# Mutating a nanobody against a bacterial four-helix bundle

The target is a four-helix bundle protein from the bacterial candidate phyla, and the sequence here may be just one domain of it. The site is a largely polar helical face together with the neighbouring N-terminal loop.

Target sequence: MAIRPYSLGDRGVNSELRIYRLAVDIGELSWEEVQGWENFAKWTIGKQLVESADGISATMMEGYYRNQPGDKRKFFQYALSSAKETELWCWKAQNRKIMSPEKYSTIKDLINDLLPQLVNFIKSIH

Starting nanobody (VHH): QVQLQESGGGLVQAGGSLRLSCAASGRTSSIKVMGWFRQAPGKEREFVATILRSSGYTYYTDSVKGRFTISRDNAKNTVYLQMNSLKPDDTAVYYCAASDDLVVFYPTPDDFDYWGQGTQVTVSS

Predicted structure:
């Protein structure tokens, strides 16, 4: 069964949403990874990782629909913080030998691709 | 500023194998992901496989999993698609694609910045 690409609601503004696509991929990659972990790891560090990773796109979605620039900027700043938290949980998972170096490197690369674009987007909000 | 050149296409019998190559030239340092799409006559260009340049993480469309393998040689700025157990339904023009931004799940043509001219793969029954 073919799975359709993700999109941001009915707005159809995909070119402005490369940061949203990256955030969704980080969340899905984290979900896929955690599903393979032993239960103790799933319920502790896995829960934290999935929540922060999915939180990136979730807070971007919230910020996207804010009308006031200060509110919009704040939610995208929350997304930035969630991305940093996601990297921390991935680093811990690798150090605890739960996450492979390859998967850690993949998620970290996505975060590093996202962060400067997200910062630039926040600066563009007035 | 990035040129992609595919090679290795051709005619093969069902059950056979082909290996496609895609060499990138020009300002390739910005490329973060490379992959393959294909287009059968009268159909839309569809995703086949990607590989992230740095980590080597691979992603495949369901219909080619277990039969196709994407790989890379970063020193040569080249990616390969090993296609085994070919079926008539695999007949298409295969396009190499590359992007300056990472994409993992459900890639679409709009996710990619650079494209090759394509190489024909024909699988006879």
């Amino acid at each position: 069964m073919a799975i359709r690409p993700y999109s941001l609601g009915d707005r159809g503004v995909n070119s402005e949403l490369r940061i949203y696509r990256l955030a969704v991929d980080i969340g899905e990659l984290s979900w896929e990874e955690v599903q393979g972990w032993e239960n103790f790891a799933k319920w502790t560090i896995g829960k934290q990782l999935v929540e922060s990773a999915d939180g990136i796109s979730a807070t971007m979605m919230e910020g996207y629909y804010r009308n006031q620039p200060g509110d919009k900027r704040k939610f995208f700043q929350y997304a930035l913080s969630s991305a940093k938290e996601t990297e921390l949980w991935c680093w811990k998972a690798q150090n605890r030998k739960i996450m492979s170096p390859e998967k850690y490197s993949t998620i970290k690369d996505l975060i590093n691709d996202l962060l400067p674009q997200l910062v630039n987007f926040i600066k563009s909000i007035h | 500023q990035v040129q992609l050149q595919e090679s290795g296409g051709g005619l093969v019998q069902a059950g056979g194998s082909l290996r496609l190559s895609c060499a990138a030239s020009g300002r390739t340092s910005s490329i973060k992901v490379m992959g393959w799409f294909r287009q059968a006559p009268g159909k839309e260009r569809e995703f086949v496989a990607t590989i992230l340049r740095s980590s080597g993480y691979t992603y495949y469309t369901d219909s080619v999993k277990g039969r196709f393998t994407i790989s890379r040689d970063n020193a040569k700025n080249t990616v390969y698609l090993q296609m085994n157990s070919l079926k008539p339904d695999d007949t298409a023009v295969y396009y190499c694609a590359a992007s300056d931004d990472l994409v993992v799940f459900y890639p679409t043509p709009d996710d990619f910045d650079y494209w090759g001219q394509g190489t024909q793969v024909t699988v006879s029954s």

Numbering is sequential along each chain, not an antibody scheme. Every structure and effect below comes from a model's prediction of the interface, not from measurement.

On the target, one stretch of the site runs from R18 to E32 and another from E102 to D113, with L22, L29 and L110 providing hydrophobic surface among the charges. The starting nanobody reaches it through CDR3, CDR2 and K32 of CDR1. Each variant is made from the best design so far, which I call the reference.

## 1. Y106->F/D113->Y

With Y106->F/D113->Y in CDR3, the nanobody's predicted affinity for the target rises. Its Y106 lies against target I3, P5 and Y6, while F106 covers A2, I3, R4 and P5 and keeps the backbone hydrogen bond to R21. A ring without the hydroxyl may suit this fairly nonpolar loop.

The nanobody's D113 only grazes target R18, and Y113 has no steady partner here. Elsewhere, nanobody Y57 loses touch with target K103, and F105 loses its backbone hydrogen bond to target D25. Neither mutation can be credited alone, and both go into the new reference.

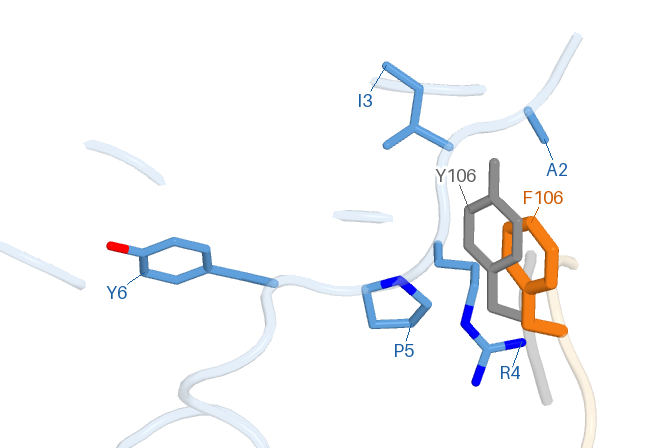
Y106->F beside target A2, I3, R4, P5 and Y6, with the old side chain in gray, the new one in orange and target residues in blue. Throughout, dashed lines are the polar contacts of just the one model drawn; the text goes by what most predictions agree on, which may be fewer bonds.

## 2. Y57->R

The Y57->R variant, built from that reference, is predicted to be a far weaker binder. In CDR2, Y57 rests against target L29 and T106 and hydrogen bonds to E32. With arginine, the model cannot place the nanobody reliably.

Arginine could in principle pair with E32, but it has no aromatic ring. My inference is that the site needs a flat surface and a polar tip together. Y57 stays.

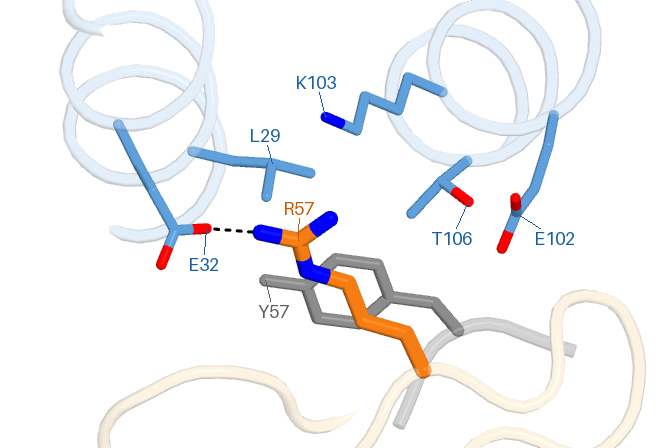
Y57->R with target L29, E32, E102, K103 and T106.

## 3. S55->D/G56->V

For S55->D/G56->V in CDR2, the computed verdict is strongly detrimental. Nanobody S55 sits against target S105 and T106, hydrogen bonding to the latter, while G56 has no lasting contact. The variant yields no trustworthy complex.

Aspartate adds a charge near acidic target residues, and valine restricts a backbone that glycine leaves flexible. Either could be responsible, and neither is kept.

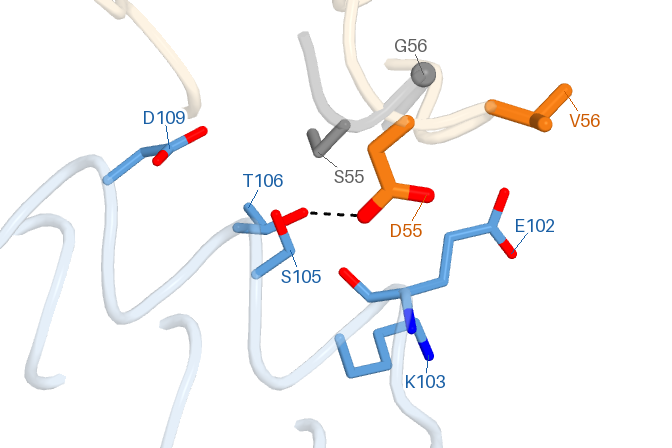
S55->D/G56->V with target E102, K103, S105, T106 and D109.

## 4. V104->Y

With V104->Y, predicted affinity falls sharply. This CDR3 valine nestles against target D25, L29 and L110, and its backbone hydrogen bonds to D25. With tyrosine, no dependable binding arrangement emerges.

Valine is a compact hydrophobic partner for the two leucines, so the likely problem is that tyrosine does not fit between them. The reference keeps V104.

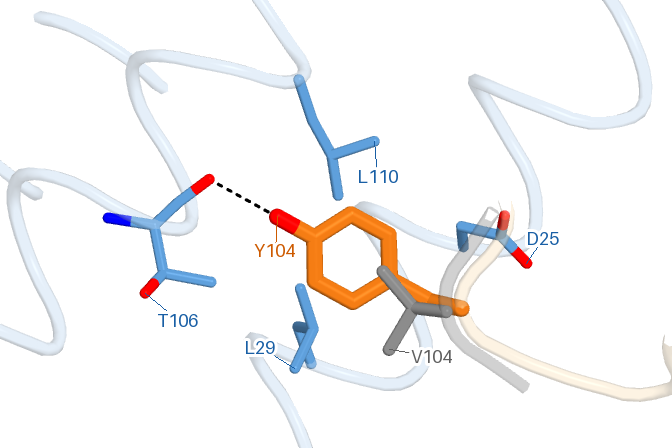
V104->Y with target D25, L29, T106 and L110.

## 5. S55->D/F106->L

Built from the same reference, S55->D/F106->L is expected to bind much more weakly. Nanobody D55 retains serine's hydrogen bond to target T106, trades contact with S105 for E102, and forms a salt bridge with K103. Neighbouring S54 also gains a hydrogen bond to T106.

In CDR3, L106 still touches target R4 and P5 and makes backbone hydrogen bonds to R4 and R21, but it gives up A2 and I3. Nanobody Y57 also loses target T106, and V104 loses target L110. The lost packing may outweigh the new polar contacts. S55->D appears in two poor variants, though never alone, so its share is uncertain. Both mutations are dropped.

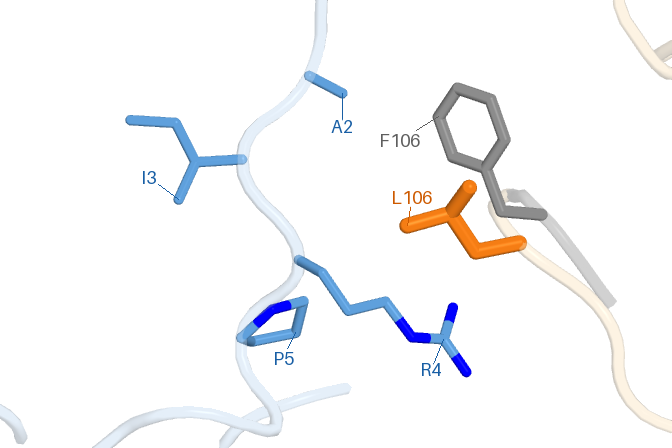
F106->L with target A2, I3, R4 and P5.

## 6. S54->N

The computed verdict on S54->N is beneficial. In CDR2, serine only brushes target D109, whereas asparagine settles against it and hydrogen bonds to both D109 and S105.

The longer amide plausibly bridges a gap that serine cannot, offering a hydrogen bond donor to an acidic patch without adding charge. N54 joins the reference.

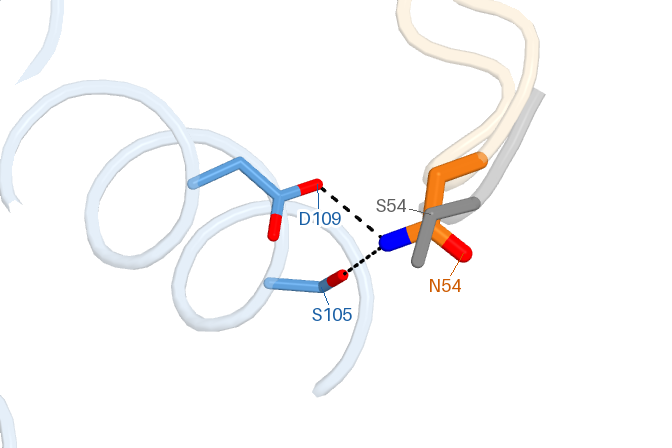
S54->N with target S105 and D109.

## 7. P107->V

With P107->V, predicted affinity falls. This CDR3 proline has only a glancing contact with target R21, and valine has no steady contact. The neighbours change, though: nanobody F105 loses its backbone hydrogen bond to R21, and F106 gains target V24 but loses A2.

Proline restricts the backbone, so it probably helps by holding the preceding residues in position. It stays.

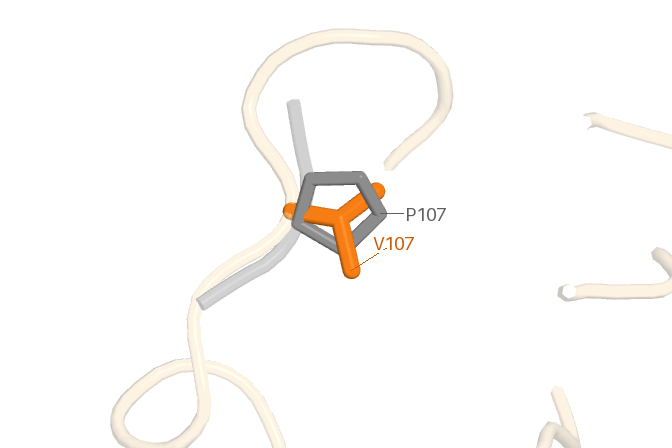
P107->V, with the old nanobody laid onto the new pose and no target residue close enough to draw.

## 8. Y57->D

The Y57->D variant is modelled as a far weaker binder than the reference. Here Y57 contacts target L29, K103 and T106 and hydrogen bonds to E32. Aspartate leaves the model without a convincing complex.

It is much shorter than tyrosine and could be repelled by E32. Since arginine also fares badly, losing the tyrosine seems a better explanation than the sign of the charge. The mutation is discarded.

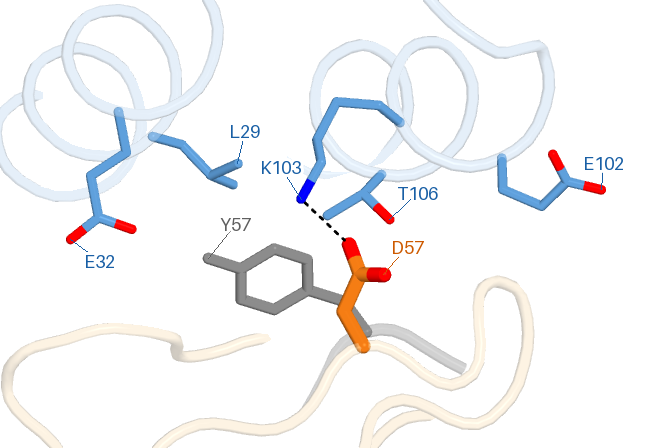
Y57->D with target L29, E32, E102, K103 and T106.

## 9. Y57->F/P107->R

For Y57->F/P107->R, the prediction is strongly unfavorable. The model finds no reliable placement, so there are no new contacts to read.

Phenylalanine keeps the ring at nanobody position 57 but lacks the hydroxyl to bond with target E32. Arginine at 107 removes the proline and puts a positive charge near target R21. Because replacing that proline is already costly alone, this pair does not establish that the hydroxyl is essential. Neither mutation carries forward.

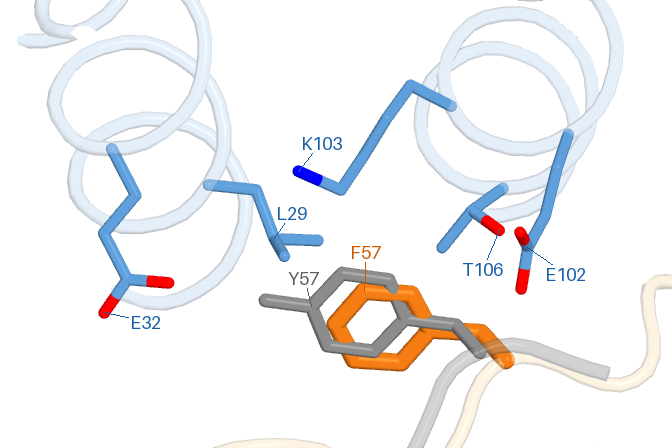
Y57->F with target L29, E32, E102, K103 and T106.

## 10. F105->V

With F105->V, the expected affinity drops steeply. In CDR3, F105 spreads across target D25, E28, L29 and E32, with backbone hydrogen bonds to R21 and D25. Valine keeps only E28, L29 and the bond to R21.

CDR2 is affected too: N54 loses its hydrogen bond to target S105, S55 loses contact with that serine, and Y57 loses its bond to target E32. Nanobody Y57 and F106 pick up target E102 and E28, respectively, but evidently this does not compensate. The broad ring seems to cover the helix in a way valine cannot, and F105 stays.

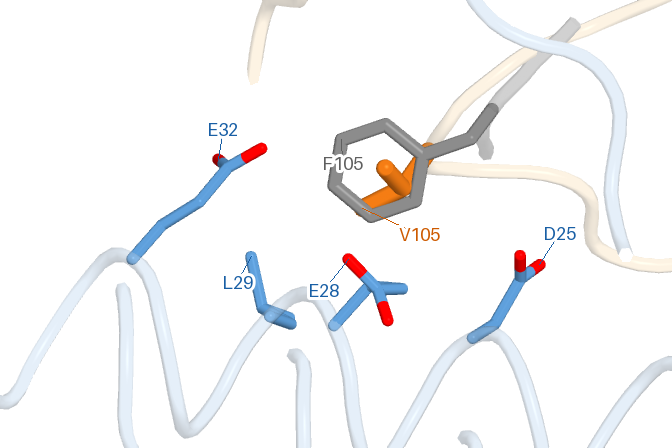
F105->V with target D25, E28, L29 and E32.

## 11. F105->I

Made from the same reference, F105->I is also a much weaker binder by prediction. Isoleucine preserves both backbone hydrogen bonds and the contacts with target D25, E28 and L29. It does not reach E32, and nanobody N54 again loses its bond to target S105.

Those modest changes do not fully explain so large a drop. Together with valine, the result suggests that hydrophobicity is not enough here and that the ring's reach or flat shape matters. The reference is unchanged.

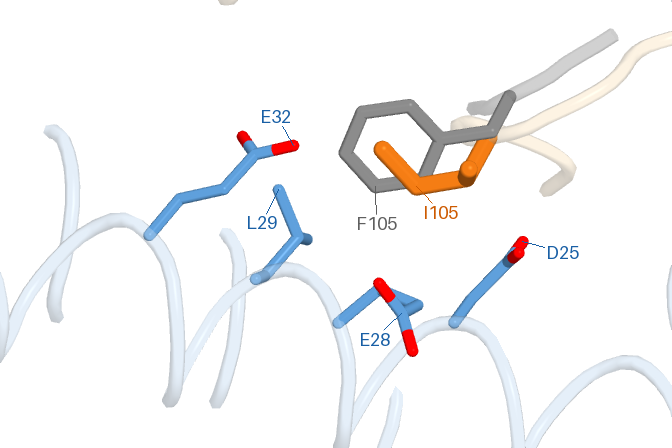
F105->I with target D25, E28, L29 and E32.

## 12. P107->I

The modelled verdict on P107->I is detrimental. Proline's faint contact with target R21 disappears, and isoleucine finds no steady partner.

As with valine here, nanobody F105 loses its backbone hydrogen bond to R21. The repeated loss supports the idea that proline shapes the loop, so P107 is retained.

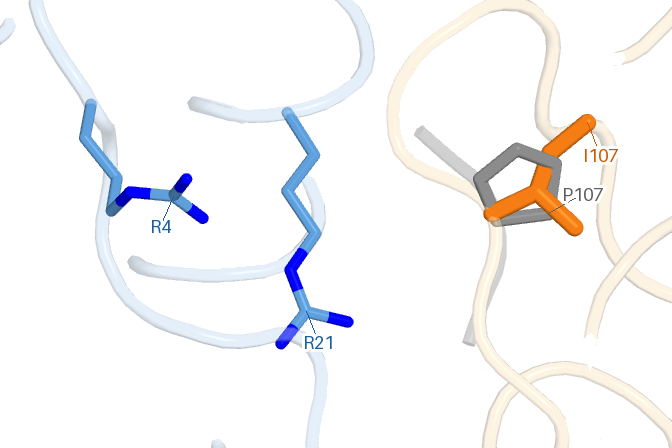
P107->I with target R4 and R21.

## 13. L102->Y

With L102->Y, predicted affinity rises. In the reference, this CDR3 leucine touches target D109 and L110. Tyrosine keeps both and extends to target D113.

A ring with a polar tip plausibly suits a leucine flanked by aspartates, although no hydrogen bond from that tip is seen. The gain comes despite nanobody N54 losing its bond to target S105, so that bond appears dispensable. Y102 enters the reference.

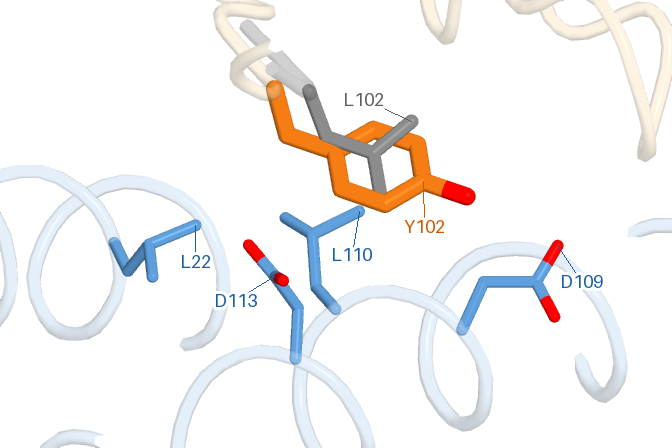
L102->Y with target L22, D109, L110 and D113.

## 14. P107->F

Built on the updated reference, P107->F is predicted to bind far more weakly. Proline sits just within reach of target R21, and with phenylalanine the model settles on no credible complex.

Every replacement tried at this position gives up proline's backbone constraint. The bulky ring may add crowding as well, though there are no contacts to confirm it. Proline remains.

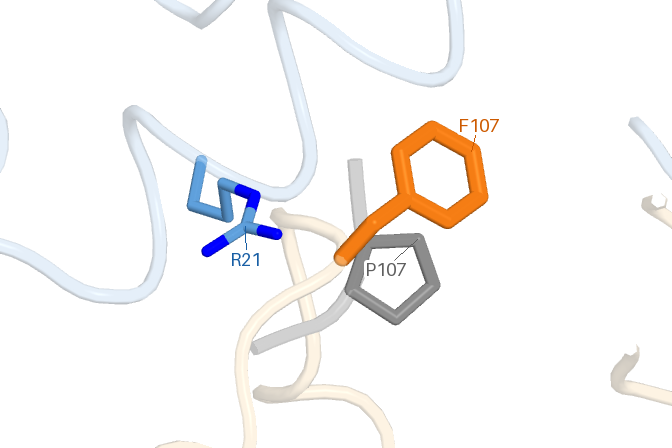
P107->F near target R21, with the variant laid onto the earlier design's pose.

## 15. D101->E

For D101->E, the computed effect is negligible. Both acids at this CDR3 position lie against target R18 and form a salt bridge with it. Nanobody Y102 gains a backbone hydrogen bond to R18, without a clear benefit.

The flexible arginine can presumably accommodate either length of side chain. The reference keeps D101.

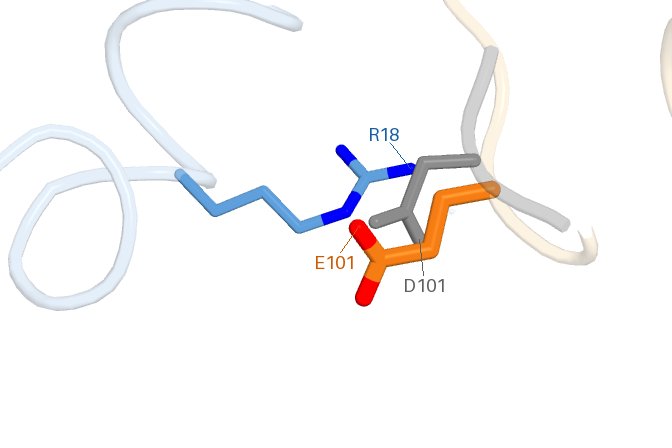
D101->E with target R18.

## 16. Y59->N

With Y59->N, predicted affinity stays about where it is. This CDR2 tyrosine only skims target A2, and asparagine has no persistent contact. The backbone bond from nanobody Y102 to target R18 appears here too.

Position 59 seems peripheral, with little to lose when the ring goes. With no gain either, Y59 is kept.

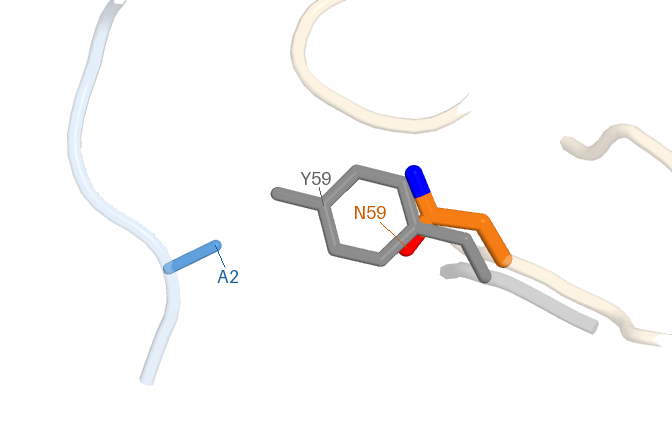
Y59->N with target A2.

## 17. D111->G

Compared with the reference, D111->G is expected to be the weaker binder. In CDR3, D111 forms a salt bridge with target R21, which glycine cannot make. The nanobody shifts, and its D110 pairs with R21 instead. Meanwhile F106 loses target A2, I3 and R4 and picks up V24.

The substitute salt bridge apparently does not restore the original fit, and glycine's flexibility may contribute. D111 stays.

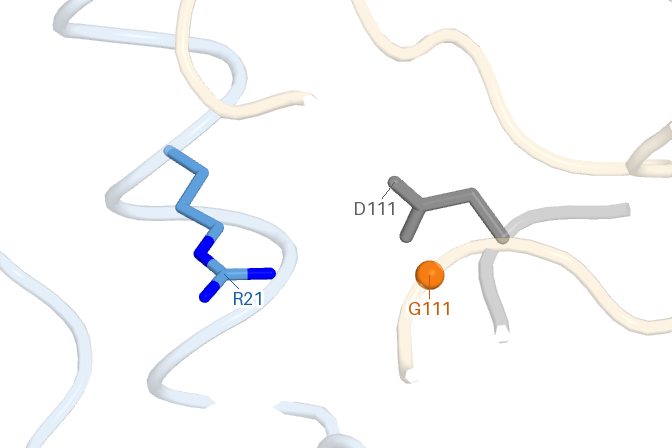
D111->G with target R21.

## The best design and what the target wants

The best design carries S54->N/L102->Y/Y106->F/D113->Y. It has a confidently modelled interface and is predicted to bind far better than the starting nanobody.

Final sequence: QVQLQESGGGLVQAGGSLRLSCAASGRTSSIKVMGWFRQAPGKEREFVATILRNSGYTYYTDSVKGRFTISRDNAKNTVYLQMNSLKPDDTAVYYCAASDDYVVFFPTPDDFYYWGQGTQVTVSS

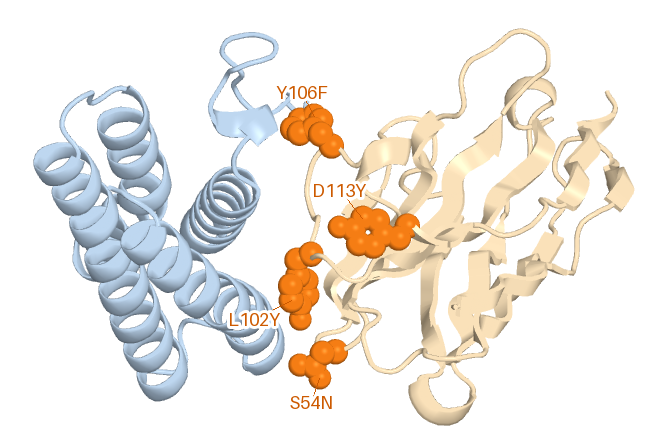
The final complex, with the target in pale blue, the nanobody in pale orange and side chains that differ from the start as orange spheres.

The predictions favor a CDR3 with large rings around one compact residue. That means Y102 over target D109, L110 and D113, a small V104 by D25 and L29, F105 along D25, E28 and L29, and F106 against A2 through P5. Backbone hydrogen bonds from nanobody residues 104 to 106 fasten this stretch to target R21 and D25, and P107 probably maintains its shape.

In CDR2, they favor Y57, which touches target L29 and T106 and bonds to E32, alongside neutral hydrogen bonding residues: N54 for target D109 and S55 for target T106. Complementary charges complete the interface, with D or E at nanobody position 101 for target R18, D111 for target R21, and the untested K32 for target D113. Nanobody Y113 hydrogen bonds to R18 in the final model, but its contribution is never isolated.

The predictions argue against a bulky residue at nanobody position 104, a branched aliphatic at 105, a charge at 57, and the loss of P107 or D111. Aspartate at 55 is suspect, though only tested in pairs, while position 59 tolerates asparagine.